# Designing a minibinder against an archaeal Gins51 C-terminal domain-containing protein

The starting design was an 80-residue helical minibinder that laid its second and third helices against a helical face of the target, a Gins51 C-terminal domain-containing protein from a Candidatus Verstraetearchaeota archaeon. All structures and outcomes here are model predictions, not laboratory measurements.

Target sequence: MYKHLLDVLNEELESEELSQLPSDFYINVQAYMHSLRDKIKNGSDVEAKLAEAEAKLACEVVGAIVSLRLRKILKHFLVGASGPPKNLLEVELSAYEKISSAIEEFLSLTEKFASLEEGVLAKKILVRFLREVPAFVGVDLKTYGPFKPEDVANIPVINAEALAKRGVAEILG

Starting binder: SISEEAKELIEKLEEFANSKNFNLDEFHSLFEQVKNFVSKASDSGGSSSDEKKTIPKSLEKALDIFIDSFDAKLKDILLK

Structure prediction before any mutation:
Amino acid sequence: MYKHLLDVLNEELESEELSQLPSDFYINVQAYMHSLRDKIKNGSDVEAKLAEAEAKLACEVVGAIVSLRLRKILKHFLVGASGPPKNLLEVELSAYEKISSAIEEFLSLTEKFASLEEGVLAKKILVRFLREVPAFVGVDLKTYGPFKPEDVANIPVINAEALAKRGVAEILG
Amino acid sequence: SISEEAKELIEKLEEFANSKNFNLDEFHSLFEQVKNFVSKASDSGGSSSDEKKTIPKSLEKALDIFIDSFDAKLKDILLK
């Protein structure tokens, strides 16, 4: 088992893609770690010392394998790939789905900024009133006026154009 | 001699610990050499397998440093 962990680590270090692992990989790692803990408890002083060293080593290697695989999962999101990468184990796919949901929630913040495009539709322009105009509600739901001849105001473009077509205002630009 | 073999292992473990190279095959080979040394020393001690630990304290210390150096090297690679 220990040699196998080193071989997996080396594969994960050498490739940009997730290595194919047995479906029971993490289950087998857990059983292996349990066997080392039994040797630490029940072995001779020599057996316990070697098992302790091997357990520490195995823990570090497994941690590195998991960290490398997570890094590749995150890179997969950053390049905008559709769906999960190949070779995820079942427990990793579950984690992938949670990460994907968190990213989607974070990106939903852009919906607050989508109104900036709609705000262009309510863009304001300077006009000079040629006639008396009573108070009105603009397309932005704000009240404008009342205005007298020669008044200048900054009103939504849509309202300004309507008033200019009626001859009551002149667009200044 | 067992004492001379232990000194050679200690030297190799310390050389790996001080090296800037990260080589998994070298690490595996050295760890297996320690396991083989411990097994050989136990067998030369007598007919009973339950009686004695045979790891010299200097070798035990070198082994601890060797394991710690592997962790440090591995973490350094992961930060890249």

From the binder's second helix, L24 rested on target L9 and N10, F27 and F31 met target L57, and V38 covered target V46 and L50. From its third helix, F70, L74 and L78 followed a nonpolar track across target L57, V61, A64 and L68. Salt bridges tied the binder to target K49, E54 and K56.

Each round made substitutions in the current lead, the best binder so far, and was compared with it.

## Round 1: I to Y at position 67, F to Y at 70, K to R at 80

Computed binding went down. Binder I67 had packed against target K56, and F70 against target L57 and V61, while K80 only grazed the target. The variant could not be placed reliably. Two new hydroxyls near a nonpolar patch may have been hard to accommodate.

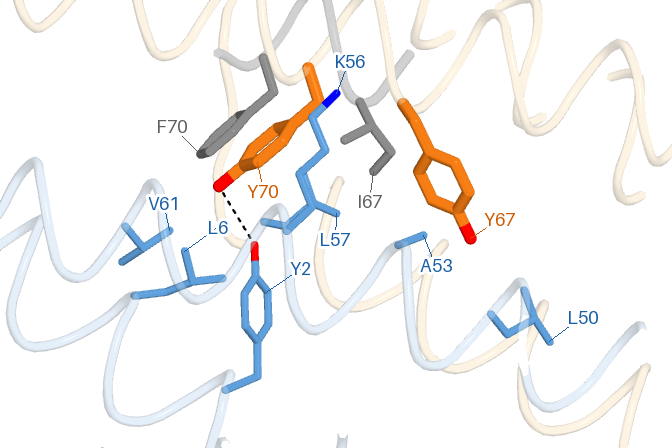
F to Y at 70 and I to Y at 67 near target K56, L57 and V61, with old side chains gray, new ones orange and target residues blue. Each close-up shows one of several predicted models, with close polar atoms joined by dashes; the description keeps to bonds found in a majority of the models.

## Round 2: F to M at position 27, F to V at 31, T to F at 54

These substitutions were predicted to destabilize the complex, and no dependable pose emerged. Both binder phenylalanines had touched target L57, with F31 also reaching target Y2, A53 and E54. A short valine probably could not span that surface, though its effect was not isolated.

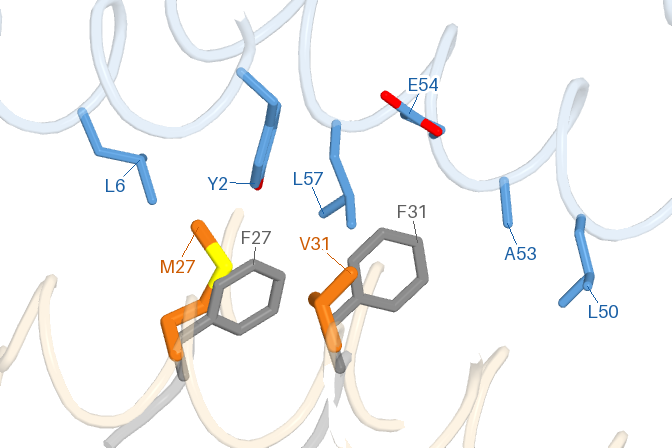
F to V at 31 and F to M at 27 beside target Y2, A53, E54 and L57.

## Round 3: F to M at position 27, F to M at 31, K to Y at 53

Computed binding held about level. Binder M31 kept only target L57, but M27 added target Y2 and L6, and binder L63 gained target A53. Binder position 53 stayed peripheral. Flexible methionines seemingly redistributed the packing without improving it.

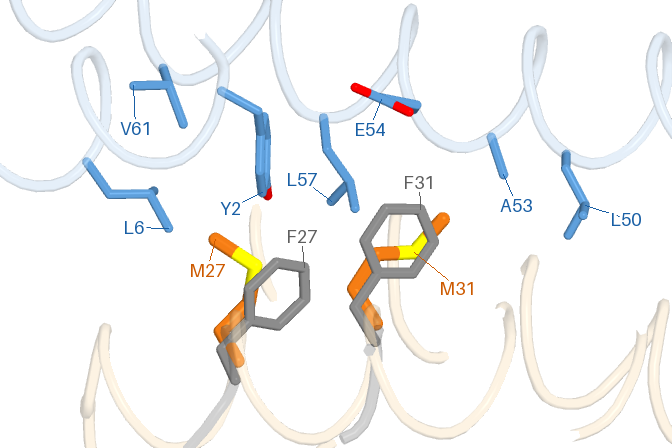
F to M at 27 and 31 beside target Y2, L6 and L57.

## Round 4: I to Y at position 67

This single substitution was predicted to destabilize the complex. Isoleucine had lain against target K56, whereas the tyrosine variant had no well-defined placement. The ring was probably too bulky here, which could also account for round 1.

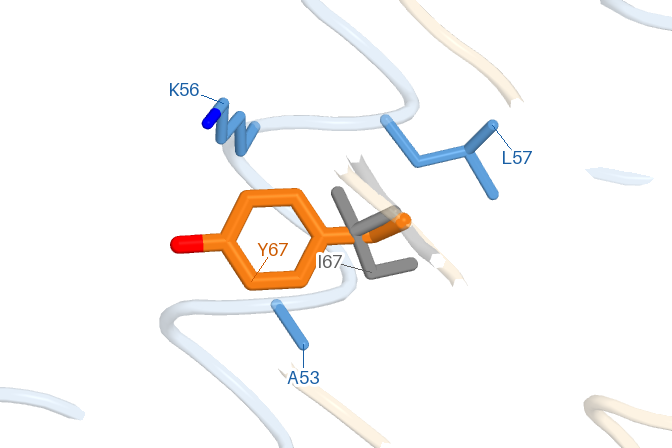
I to Y at 67 beside target A53, K56 and L57.

## Round 5: L to E at position 24, K to Y at 75, I to F at 77

Down went computed binding, leaving the pose uncertain. Of the replaced binder residues, only L24 had packed firmly, on target L9 and N10. A carboxylate is a poor partner for leucine, making E24 a plausible but unproven cause.

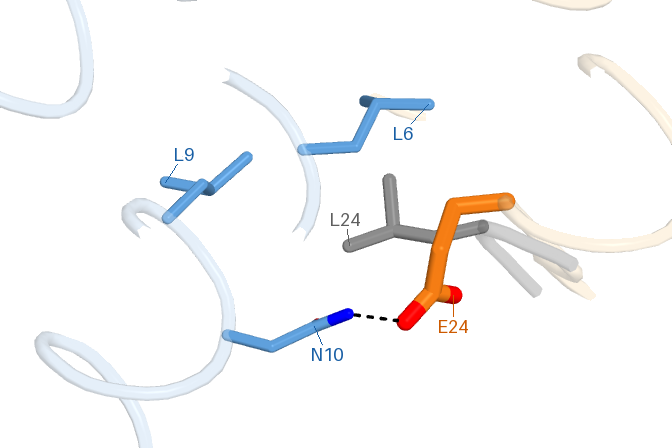
L to E at 24 beside target L6, L9 and N10.

## Round 6: F to Y at position 22, L to W at 24, L to I at 79

The predicted stability of the complex hardly moved. Binder W24 traded leucine's packing for a hydrogen bond to target N10, while Y22 and I79 made no lasting contact. Binder F70 gained target L6 and I77 gained target L13, but binder D25 neared the like-charged target D7. Gains and losses may have cancelled.

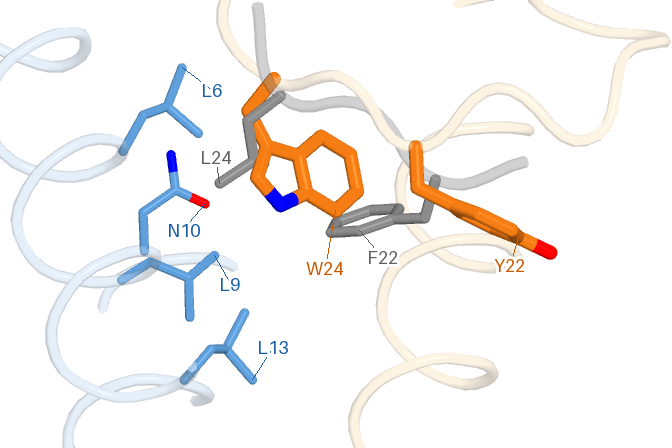
L to W at 24 and F to Y at 22, with target L9, N10 and L13.

## Round 7: F to K at position 27, V to A at 38, I to T at 55

Computed binding fell sharply, with no trustworthy pose. The replaced binder residues had covered target L57 (F27), V46 and L50 (V38), and V46 and K49 (I55). Bringing a charge toward leucine while thinning the neighboring nonpolar cover was probably costly.

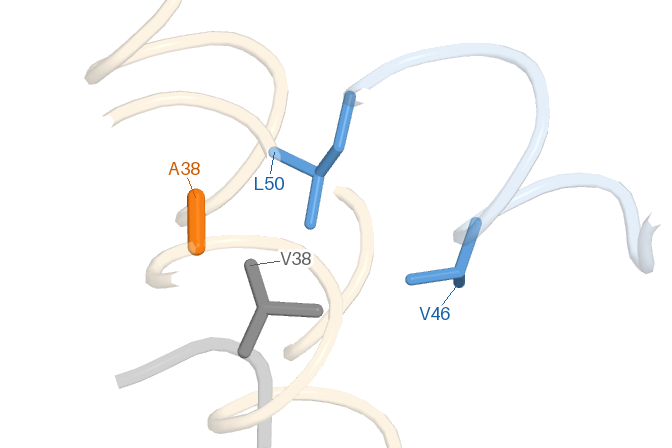
V to A at 38, laid onto the earlier design's pose, with target V46 and L50.

## Round 8: L to N at position 24, H to K at 28, V to T at 38

The set was predicted to destabilize the complex severely, and its arrangement was unresolved. Binder L24 and V38 had both met target leucines, and both became polar. Binder H28 had packed on target Y2, K3 and L6, so a lysine there may also have repelled K3.

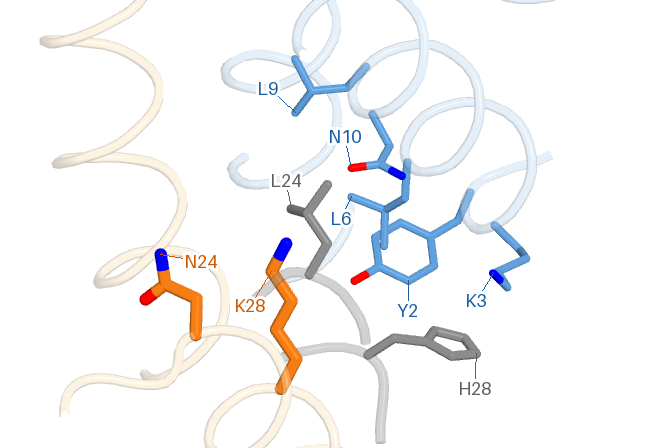
H to K at 28 and L to N at 24, laid onto the earlier design's pose, with target K3, L6, L9 and N10.

## Round 9: L to N at position 74

Computed binding dropped. Binder L74 had fitted among target L9, E60 and A64, and the variant found no convincing fit. Asparagine is similar in size, so polarity was the likely problem: burying an amide costs its hydrogen bonds to water.

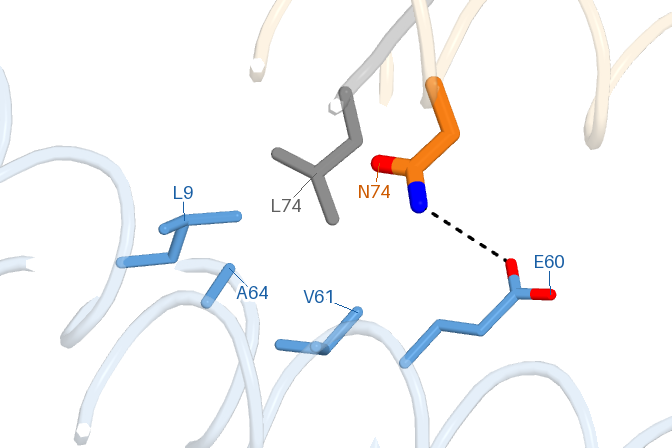
L to N at 74 among target L9, E60 and A64.

## Round 10: F to D at position 70

Aspartate was predicted to destabilize the complex, and the binder's location became unclear. The ring had covered target L57 and V61, which offer a carboxylate neither a countercharge nor a side-chain hydrogen bond. This site appeared to need a hydrophobic partner.

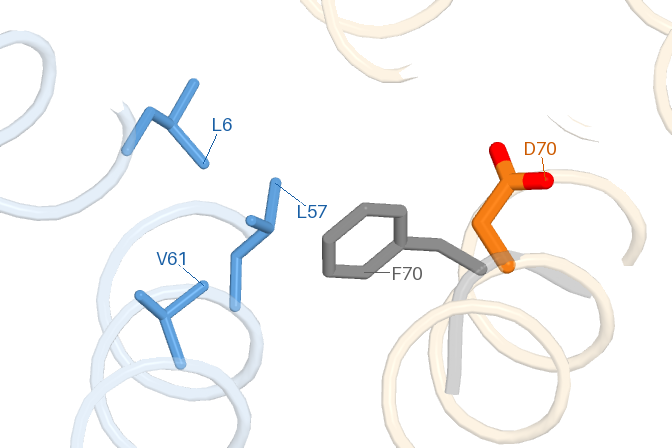
F to D at 70, laid onto the earlier design's pose, with target L6, L57 and V61.

## Round 11: L to A at position 24, F to Y at 31, I to S at 67

Computed binding declined, without a reliable model of the new contacts. Alanine and serine removed binder carbon that had met target L9, N10 and K56, while tyrosine added a hydroxyl to the ring that had lain on target L57. Their separate costs remained unknown.

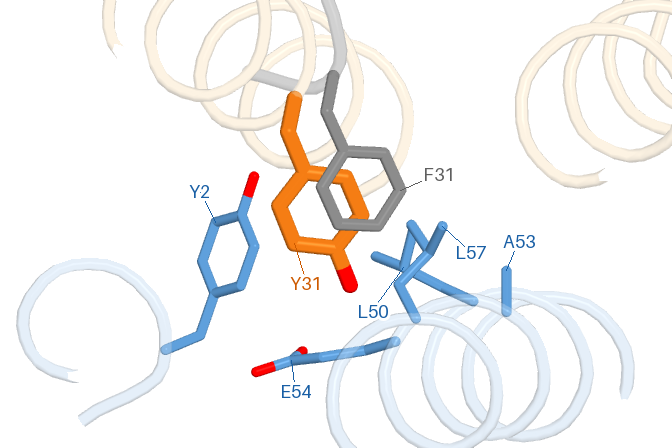
F to Y at 31 beside target Y2, A53, E54 and L57.

## Round 12: F to W at position 31, I to V at 67, I to Q at 77

Computed binding went up, and this variant became the current lead. Binder W31 kept all of phenylalanine's partners, V67 added target L57 to K56, and Q77, like isoleucine, only brushed target L13. Binder F27 gained target Y2 and L6, although binder H28 left Y2 and the salt bridge from binder K35 to target E54 disappeared. A broader ring and a smaller neighbor may have seated the helices better, but no substitution could be credited alone.

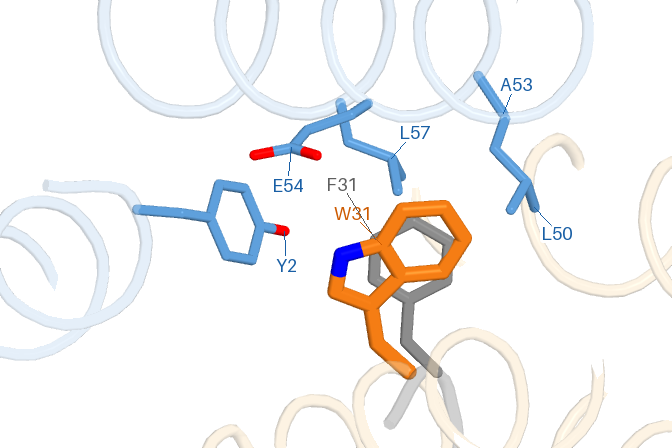
F to W at 31 beside target Y2, A53, E54 and L57.

## Round 13: I to L at position 2, K to R at 35, S to P at 49

Computed binding was essentially unchanged. Binder positions 2 and 49 stayed clear of the target, and R35 lost the marginal touch that lysine had made with target E54. Little at the interface was at stake.

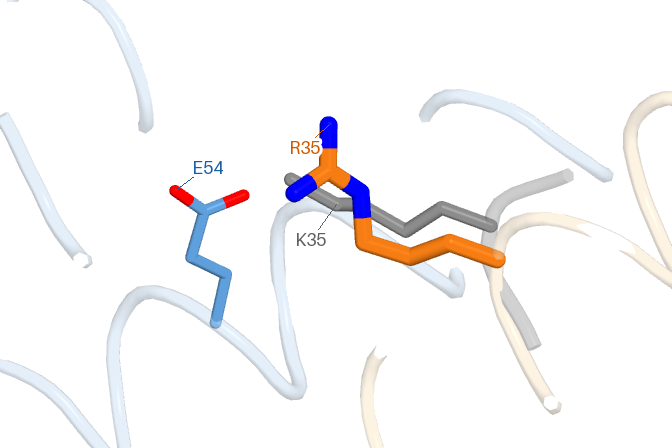
K to R at 35 with target E54.

## Round 14: H to Y at position 28, W to I at 31, V to A at 38

The trio was predicted to destabilize the complex, and its docking was ambiguous. Binder H28 had touched target K3 and L6, W31 had stretched from target Y2 to L57, and V38 had met target L50. As in round 2, a short branched residue at 31 may have left too much uncovered.

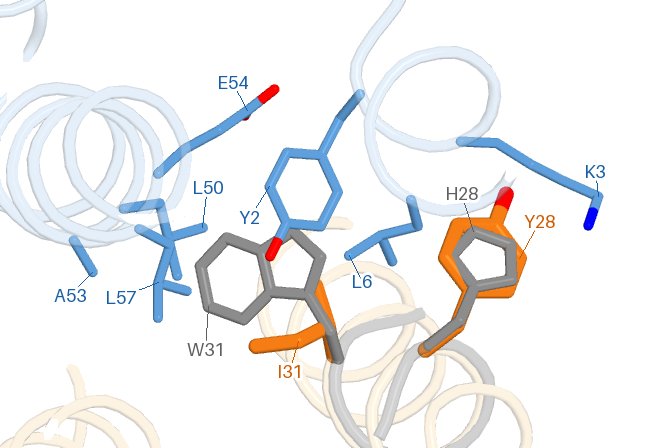
W to I at 31 and H to Y at 28 beside target Y2, K3, L6 and L57.

## Round 15: F to A at position 27

Computed binding rose sharply, making this the current lead. Alanine gave up all the ring's contacts, with target Y2, L6 and L57, and binder D68 lost its salt bridge to target K56. In exchange, binder W31 gained target L50, L63 gained target A53, and F66 gained target L57. The ring had perhaps been a wedge that kept its neighbors from settling. A residue can touch the target extensively and still be worth trimming.

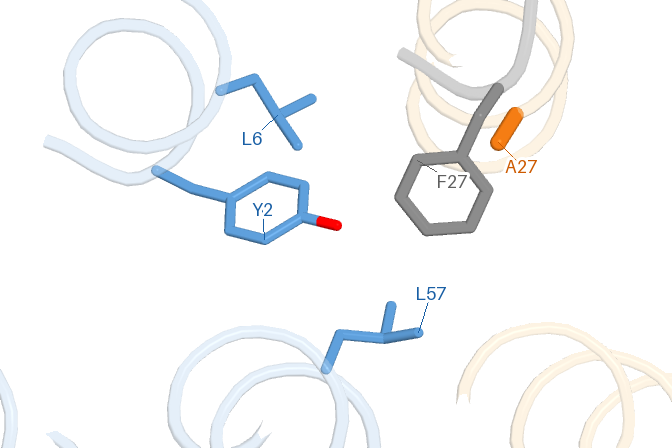
F to A at 27 near target Y2, L6 and L57.

## Round 16: H to G at position 28, P to K at 56, D to S at 71

Together these were predicted to stabilize the complex, and all were carried forward. Binder D71 had sat against the like-charged target E60, whereas S71 hydrogen-bonded to it. Binder K56 formed a salt bridge with target D45, where proline had made no steady contact. Binder G28 gave up most of histidine's packing, I55 lost its contacts, and L63 shifted onto target K49 and L50. Better charge matching plausibly outweighed these losses and the approach of binder D25 to target D7.

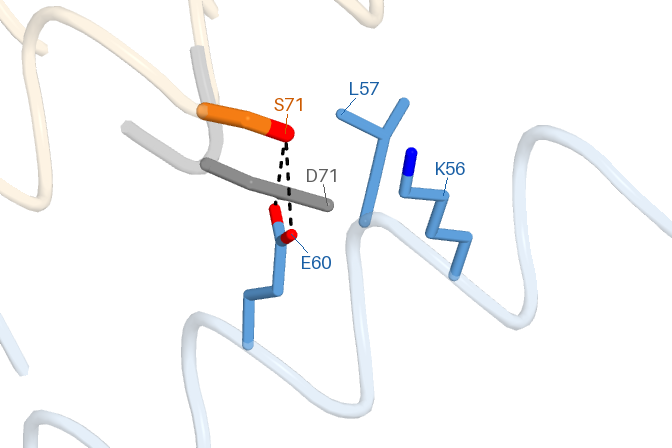
D to S at 71 beside target K56, L57 and E60.

## Round 17: L to F at position 24, Q to D at 77, L to V at 78

Computed binding went down. Binder F24 added target L13, but D77 lost glutamine's packing on that residue. Binder L78 had covered target A64 and L68 and made a backbone hydrogen bond to target R71; valine made only glancing contacts. Binder L79 took over A64 and the hydrogen bond, but this rearranged helix end apparently fitted less well.

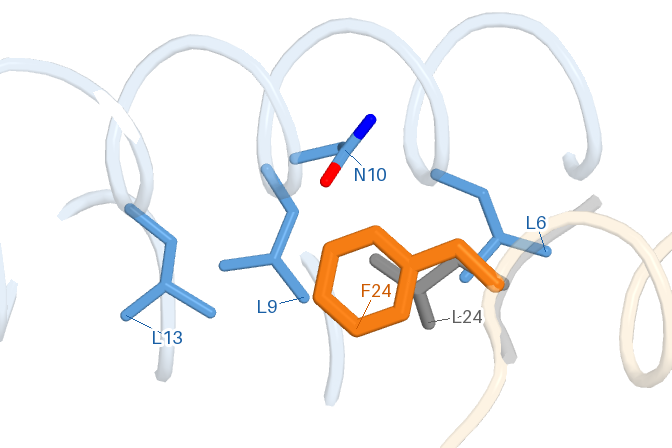
L to F at 24 beside target L9, N10 and L13.

## Round 18: L to R at position 24, G to P at 28, S to E at 42

A large destabilization of the complex was predicted. Binder R24 kept target N10 but lost L9, and E42 brought negative charge near target E47. Binder P28 packed on target K3 and L6, yet proline lacks a backbone hydrogen-bond donor and may have strained the helix. Any of the three could have contributed.

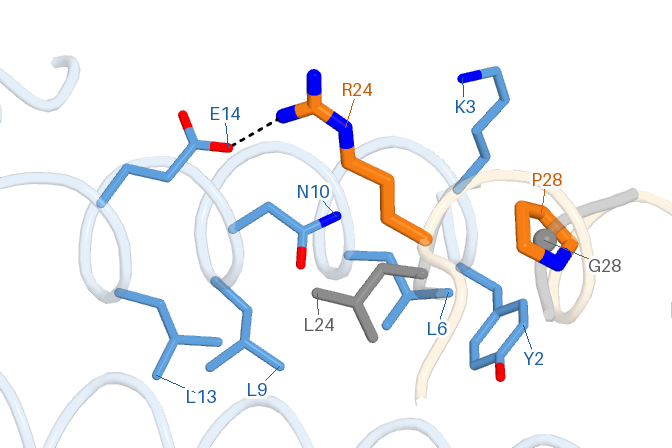
L to R at 24 and G to P at 28 near target K3, L6, L9 and N10.

## The resulting design

The best design overall came from round 16 and carried the substitutions of rounds 12, 15 and 16. Its computed binding was far above the starting design's, with a confidently predicted interface.

Final binder: SISEEAKELIEKLEEFANSKNFNLDEAGSLWEQVKNFVSKASDSGGSSSDEKKTIKKSLEKALDIFVDSFSAKLKDQLLK

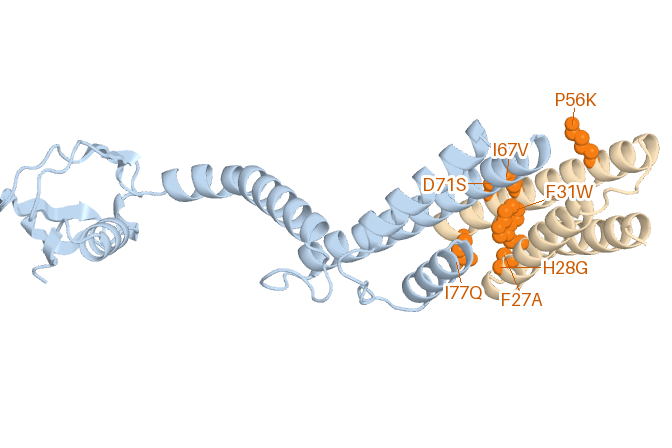
The whole final complex, target pale blue and binder pale orange, with side chains that differ from the start as orange spheres.

## What this target wants from a binder

The predictions favored a hydrophobic core around target L57: a broad ring at binder position 31, phenylalanines at 66 and 70, and a compact valine at 67. Alanine at 27 gave the clearest single gain, apparently by making room. Around this core, the best design kept binder V38 and L63 on target L50, and leucines at 24, 74 and 78 on target L9, A64 and L68.

At the rim, the predictions favored complementary polar groups: binder K35 with target E54, binder K56 with target D45, binder E60 with target K49, and a neutral serine at 71 with target E60. Several of these preferences rested on combined substitutions.

The clearest predicted liabilities were tyrosine at binder position 67, aspartate at 70 and asparagine at 74. Combined rounds also argued, less firmly, against charge at 24 or 27, short branched residues at 31, shrinking 38 or 78, proline at 28, and an acid facing target E47.